Interviewer: The target is a ClbS/DfsB family four-helix bundle protein from Actinomycetota: MARPTTKLDLQTAADTEFEKLWTAVSAVPVEERERAGACEDWSVKDLLAHLHAWHEMTLRWEKIGSAGEKPVIPAEGYSFADTPALNEAIYQRTRNDAWEDIEARLRATHAELQSVITRYSNDDLFTKQRFQWTRSTSVGAYLVSATSSHYAWASKLIRKWSKTCQGT

The starting nanobody, numbered sequentially, is: EVQLVESGGGLVKPGGSLRLSCAASGFDFDGFFSFWFRQAPGKEREFVSAIYFDGSTNYADSVKGRFTISRDNAKNSLYLQMNSLRAEDTAVYYCVTAESYSIKKTEYWGQGTLVTVSS

The two are predicted to dock like this:
Amino acid sequence: MARPTTKLDLQTAADTEFEKLWTAVSAVPVEERERAGACEDWSVKDLLAHLHAWHEMTLRWEKIGSAGEKPVIPAEGYSFADTPALNEAIYQRTRNDAWEDIEARLRATHAELQSVITRYSNDDLFTKQRFQWTRSTSVGAYLVSATSSHYAWASKLIRKWSKTCQGT
Amino acid sequence: EVQLVESGGGLVKPGGSLRLSCAASGFDFDGFFSFWFRQAPGKEREFVSAIYFDGSTNYADSVKGRFTISRDNAKNSLYLQMNSLRAEDTAVYYCVTAESYSIKKTEYWGQGTLVTVSS
């Protein structure tokens, strides 16, 4: 559960935890991957869509911020205080998306985030307040939260769900 | 393993001040949403204040202008400065932390520190 604090550890943890995520998914019977229960009303598919939505937001913040503009964080009409409502809106917006589309999008945005990480020096990535758009934290902290930390959380839930599905 | 230990509670007269502290181990506050909650005897836990991982803050209406949440990342500590205390602020105060993007799905709670505001 330790958050990466260097560029190399973040690159490594992001891929390692992404591989663990897909391993956890593979242990769930295919017919149970879209059934509610993995996280309250969310299915495994809904968890993956949730991860992808936070990838897209993080990519947007970095793109706008690196262009010298101030991104709306986390999203238009939401502050971090509104995160539960934002997550519900994401769930409602994505619950009917096809599994294959969600998987493809998540894999693509994972690779895109790794490219973003690669473009930063270690110091630029983890020096707090280096960039105005990150306020009191760092670009690296946002990237950890979008990748390794978030995948580990989802993987834990998916592994628990898998055991429930196989215990029949 | 995530551990949160609150301190700084005690007995104080109305109008007085206290500063609560929360020391963290097993994670850095810098990457998490952090909160103070409180629970008065016989009542449900209630939200007091939040600091989000970008440094932005939020407060319950009942404490705005009197309480200030802050974070010292170098000491890996969360604080609540409580001024102009009132009898209704009497409660056990809890330090709470959550993974930023999955809030309300996974939360960690400290043991609590008692604040008593009494004449």

Designer: Every structure and binding effect here is computed rather than measured.

Interviewer: Does F53H/S100F/I103T/Y108L bind more poorly than the start, as my colleague thinks, or not?

Designer: It is predicted to bind far more poorly. Binder F53 originally lies against target F80, T137, A141 and Y142, a patch that may not suit the more polar histidine. But the variant has no reliable placement, so the cause is unclear.

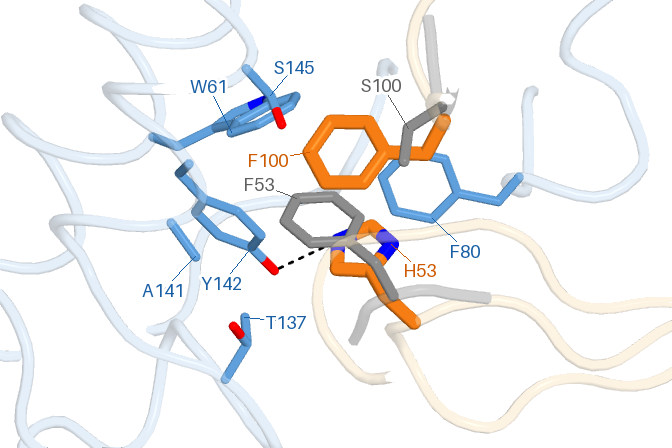
F53H and S100F near target F80, Y142 and S145, with old side chains gray, new ones orange and target residues blue. In every panel, a dashed line is a polar contact in that particular model; the text goes by what most predictions agree on, which may be fewer bonds.

Interviewer: Would Y101F/K104F be a stronger or a weaker candidate?

Designer: Stronger, by prediction, so it becomes the parent for further mutations. Binder F101 keeps the tyrosine's contacts with target W54, W61, S145, A146 and H150, and its backbone hydrogen bond to N87, suggesting the hydroxyl is dispensable. Binder F104 reaches target P84, whereas lysine had no lasting partner. Either mutation could be responsible.

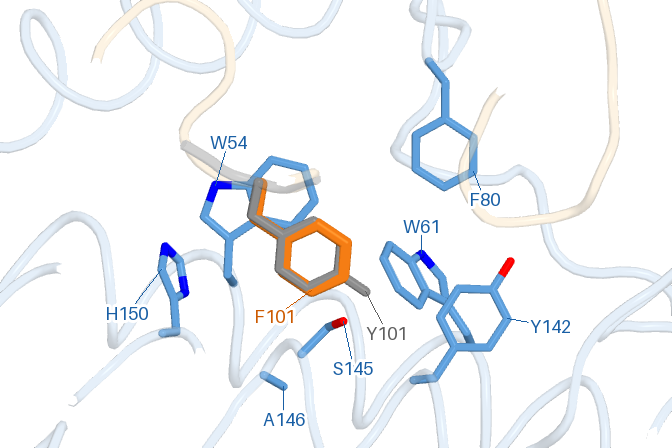
Y101F among target W54, W61, S145, A146 and H150.

Interviewer: Does F32Y/I103P cost us any binding?

Designer: No, predicted binding improves, and both carry forward. Binder Y32 gains a contact with target R3, while P103 rests on target T83 and P84 as isoleucine did. Proline may steady CDR3, where binder S102 now hydrogen-bonds to target H50 and H150, but the two mutations' effects cannot be separated.

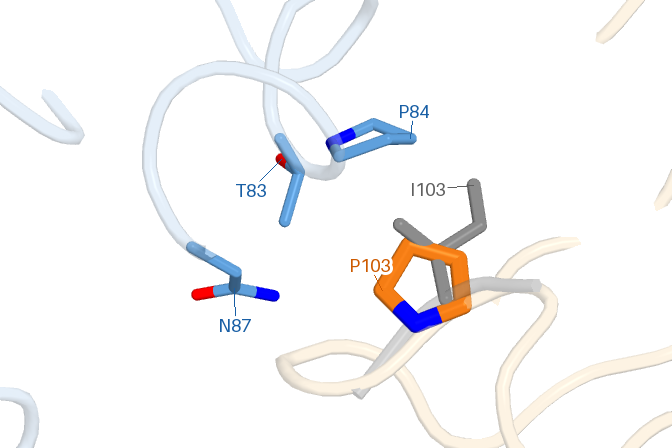
I103P beside target T83, P84 and N87.

Interviewer: My colleague suspects S102E/K105G binds less well than the parent. What is your view?

Designer: Predicted binding is much weaker. Glutamate loses binder S102's hydrogen bonds to the target histidines. Glycine removes binder K105's salt bridge to target E40 and its packing against C39 and W42. The nanobody also shifts position.

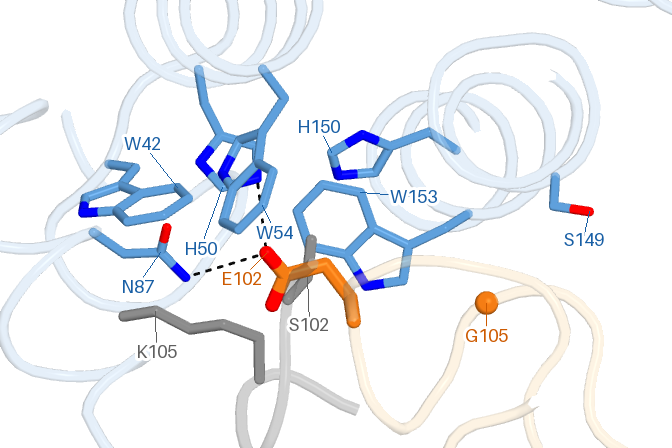
S102E and K105G near target W42, H50, H150 and W153.

Interviewer: Is E99T/S102Y a stronger or a weaker prospect?

Designer: Far weaker, as modelled. Threonine gives up binder E99's contacts with target S149 and W153. Binder Y102 forms new hydrogen bonds but loses target H50, and neighbouring binder P103 leaves target T83 and P84. The large ring may displace the loop.

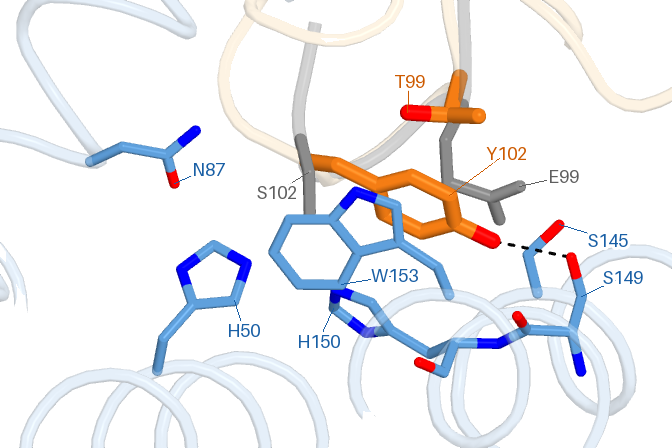
S102Y and E99T near target H50, S149, H150 and W153.

Interviewer: Is there a price for G55S/S102G?

Designer: Yes, computed binding falls. Binder position 55 loses its backbone hydrogen bond to target S136, and binder D54 loses one too. Glycine at 102 has no hydroxyl to offer the target histidines, so two polar attachments suffer together.

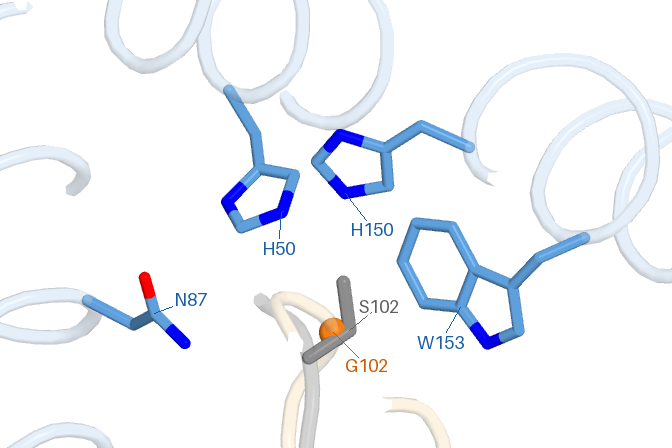
S102G beside target H50, N87, H150 and W153.

Interviewer: Would you agree or disagree with my colleague that F33W/F101S weakens binding?

Designer: The prediction agrees, by a wide margin. Binder W33 keeps target F80 and adds T83, but S101 retains only target H150 from the phenylalanine's partners. Removing the ring from target W54 and W61 is the likelier cause, since serine cannot cover such broad nonpolar surfaces.

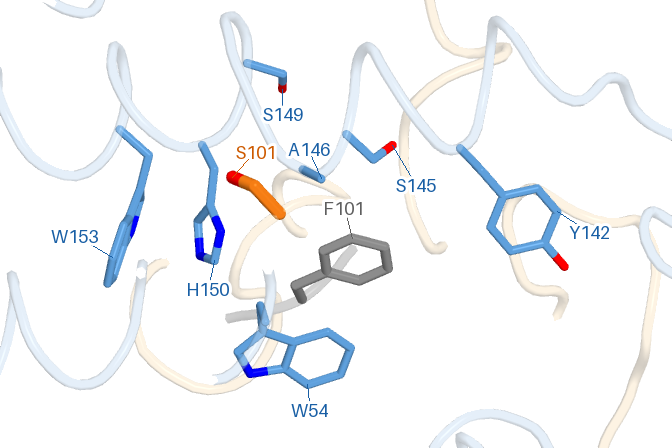
F101S near target W54, S145, A146 and H150.

Interviewer: Would G31F/G55F/S56W/S102N strengthen or weaken the candidate?

Designer: It weakens predicted binding greatly, and no dependable complex emerges. In the parent, binder G31 and G55 make backbone hydrogen bonds to target R3 and S136, respectively. Three new aromatic side chains might crowd that region, though replacing binder S102 could also matter.

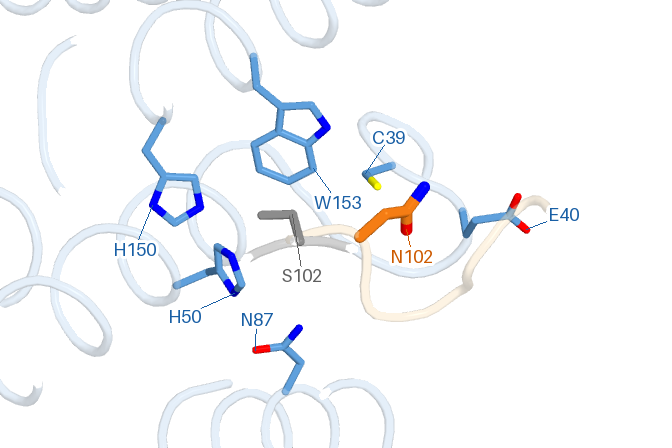
S102N near target H50, H150 and W153.

Interviewer: Do we give anything up with Y52A/S102T/K105S/Y108G?

Designer: Yes, a great deal of predicted binding. All four binder residues had target partners: Y52 had F80 and A81, S102 the histidines, K105 the E40 region, and Y108 had K156. The variant's placement is too uncertain to say which change matters most.

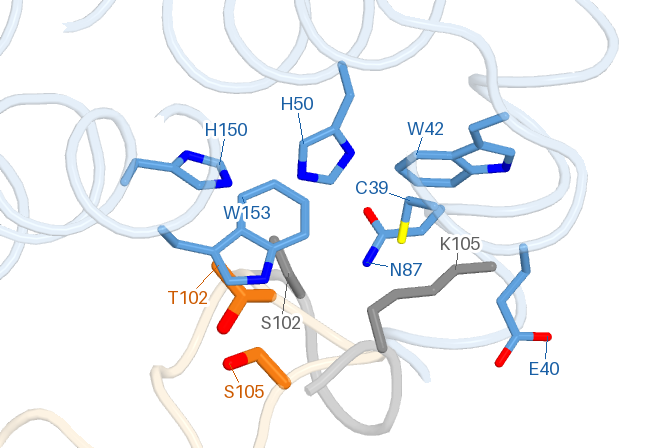
S102T and K105S near target E40, W42, H50 and H150.

Interviewer: Is D30R/S100L a poorer binder, as my colleague supposes, or does it fare otherwise?

Designer: Far poorer, by prediction. Reversing binder D30's charge removes its salt bridge with target K128 and puts arginine near target R3, where repulsion is plausible. Binder L100 only grazes target T83 and S145, as serine did, offering no evident compensation.

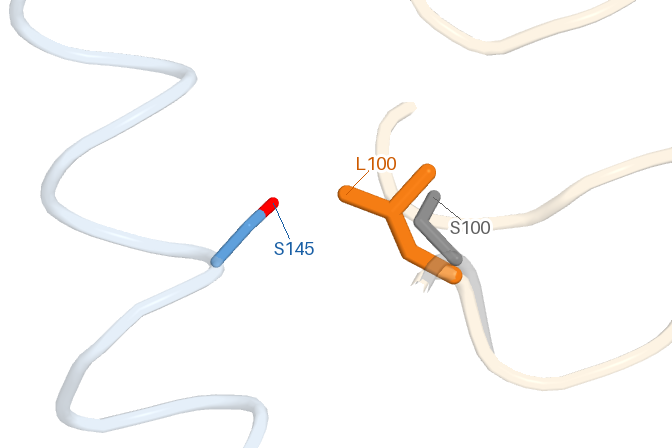
S100L beside target S145.

Interviewer: Which way does G31D/F53V/S100P/T106S move binding?

Designer: It is predicted to be stronger, and this becomes the parent. Binder D31 forms salt bridges with target R3 and K128, placing a second acid at this basic patch. Binder V53 keeps target F80 and Y142 and adds a backbone hydrogen bond to S136. Binder P100 and S106 make only glancing contact. Charge pairing is an attractive explanation, but no mutation is isolated.

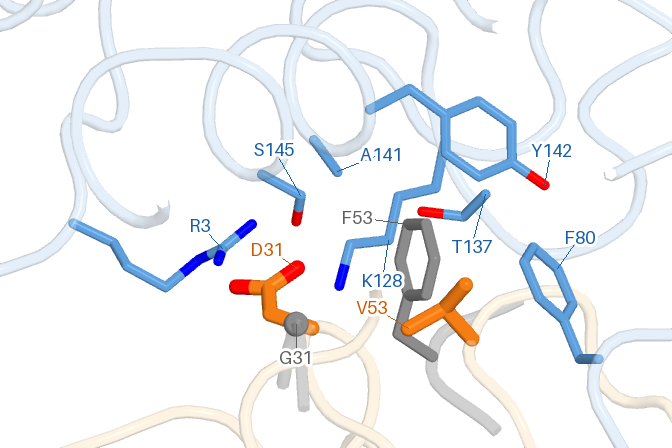
F53V and G31D near target R3, F80, K128 and Y142.

Interviewer: Does F33H/G55D cost anything?

Designer: No, modelled binding stays about level, and the parent is retained. Binder H33 still lies against target F80, and D55 hydrogen-bonds to target S136, perhaps standing in for the glycine's backbone bond. Elsewhere, binder D28 gains a salt bridge to target K128 while V53 loses its bond to target S136.

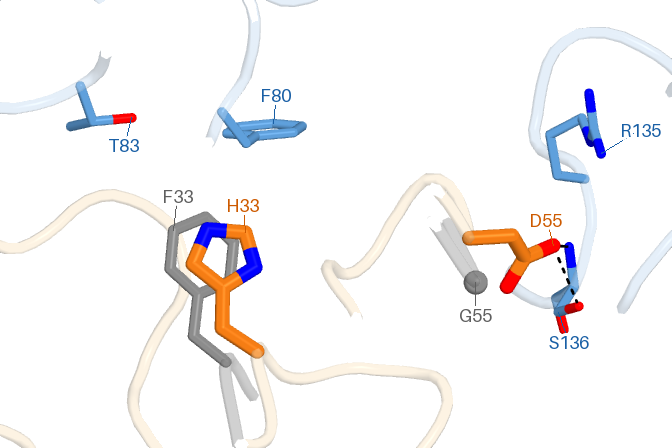
G55D and F33H near target F80, R135 and S136.

Interviewer: My colleague places F33W/G55R/F101G/F104M below the parent. Where would you place it?

Designer: Far below in predicted binding. Binder G101 loses the ring's packing against target W54, W61, F80 and Y142. Binder F104, which in this parent sits against target C39 and W42, gives way to a methionine with no stable contact. Binder R55 also loses the bond to target S136, so several losses probably contribute.

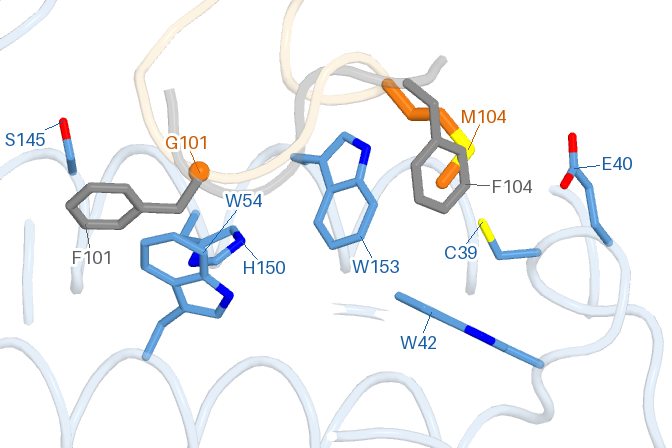
F101G and F104M near target C39, W42, W54 and W153.

Interviewer: Would D31E/V53A/G55V/F101Y bind more strongly or more weakly?

Designer: Much more weakly, the prediction says. Binder E31 keeps the salt bridge to target R3 but not K128, A53 no longer reaches target F80 or Y142, and V55 merely brushes target S136. Binder D54 also loses target R135. Tyrosine preserves most contacts at 101, so I suspect the other changes more.

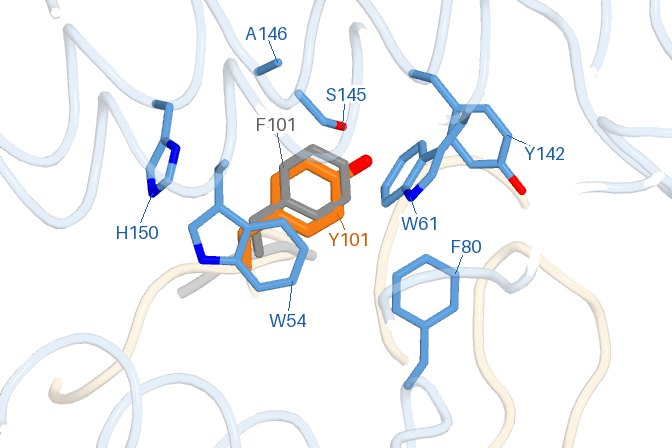
F101Y among target W54, W61, F80 and H150.

Interviewer: Does P100N/P103Q carry a penalty?

Designer: Yes, predicted binding drops. Binder N100 gains contacts with target S149 and H150, and Q103 settles against target T83, so the contacts do not explain it. The prolines may help by holding the loop in shape.

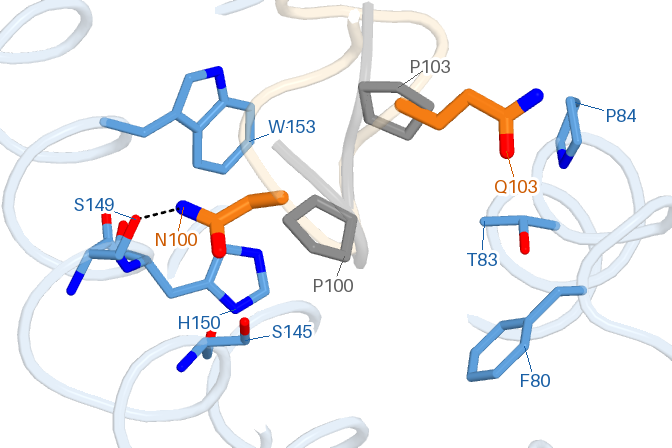
P100N and P103Q near target T83, S149 and H150.

Interviewer: Does D30Y/Y52I/P100Y/S102T fall short of the parent, as my colleague believes, or not?

Designer: It falls far short in computed binding. Binder Y30 cannot form the salt bridge to target K128, I52 loses target A81, and T102 loses target H50. Binder Y100 packs broadly, but on target residues that F101 already uses, and F101 loses target W61. The rings may compete for space.

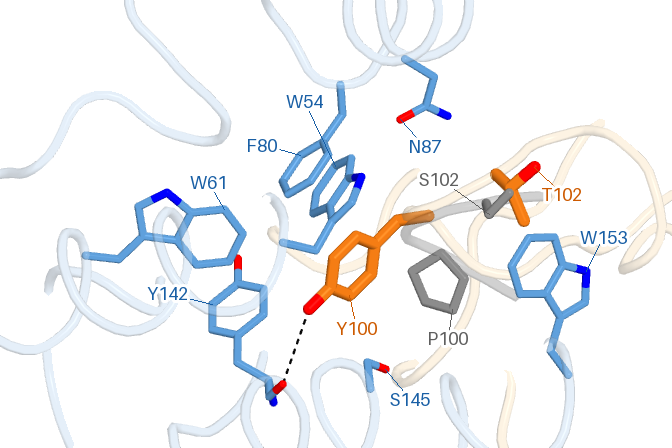
P100Y and S102T near target W54, W61, F80 and W153.

Interviewer: Is A98S/K105G stronger or weaker?

Designer: Neither: it is predicted to be roughly equivalent, and the parent stays. Binder position 98 has no persistent contact either way, while G105 gives up target C39, E40 and L157. The lysine seems dispensable here, which points toward S102E in the earlier S102E/K105G design, although that had a different parent.

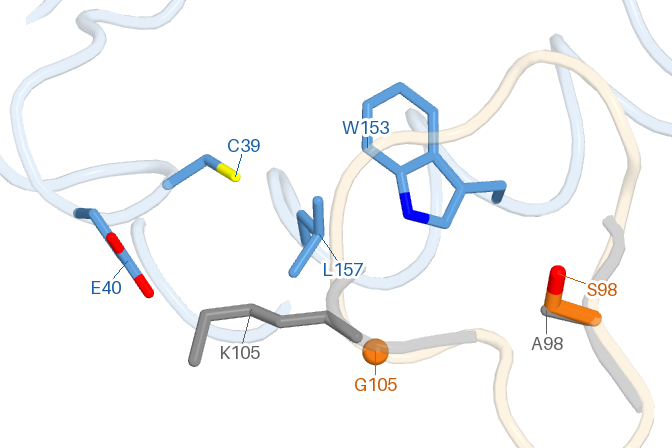
K105G and A98S with target C39, E40, W153 and L157.

Interviewer: Do we lose any binding with G55D/N58Y?

Designer: Yes, it is predicted to decline. Binder Y58 keeps target A81 and adds a hydrogen bond to S79, and binder D55 bonds to target S136. However, binder V53 loses its bond to that serine, and D54 its salt bridge to target R135. G55D was tolerated alongside F33H, so N58Y or the combination may be responsible.

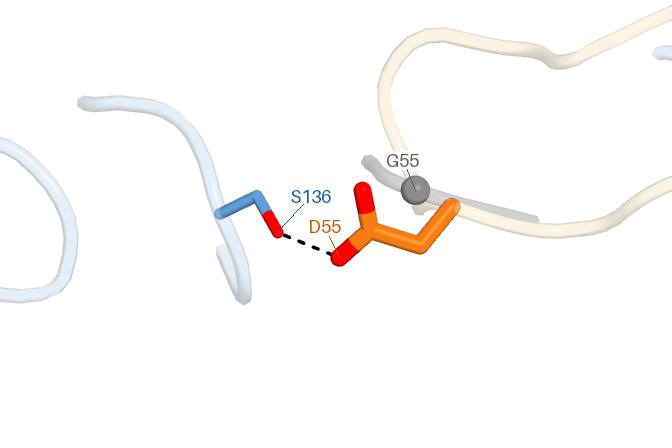
G55D beside target S136.

Interviewer: Which design comes out best overall?

Designer: The one carrying G31D/F32Y/F53V/S100P/Y101F/I103P/K104F/T106S, predicted to bind far better than the start, with a confidently modelled interface: EVQLVESGGGLVKPGGSLRLSCAASGFDFDDYFSFWFRQAPGKEREFVSAIYVDGSTNYADSVKGRFTISRDNAKNSLYLQMNSLRAEDTAVYYCVTAEPFSPFKSEYWGQGTLVTVSS

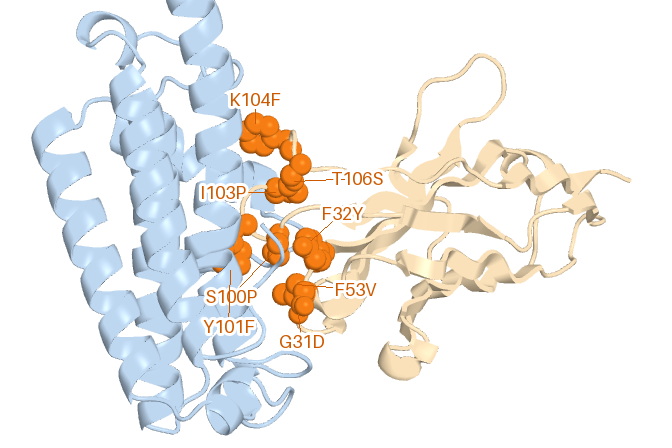
The final complex, with the target pale blue, the binder pale orange and side chains that differ from the start as orange spheres.

Interviewer: What does this target want from a binder?

Designer: In CDR3, the predictions favor an aromatic ring at 101 against target W54, W61, F80 and Y142, and a small serine at 102 beside target H50 and W153. The best design surrounds these with prolines at 100 and 103 and phenylalanine at 104.

In CDR1, they favor aspartates at 30 and 31, facing target K128 and R3. Binder F33, Y52 and V53 gather around target F80, while binder D54 pairs with target R135 and the CDR2 backbone bonds to target S136. Glycine suits binder position 55, with aspartate tolerated in one setting.

The predictions argue against removing the ring at 101, replacing S102, losing the acid at 30, or putting bulky side chains at 55. Because every design changes several residues at once, each of these preferences remains an inference.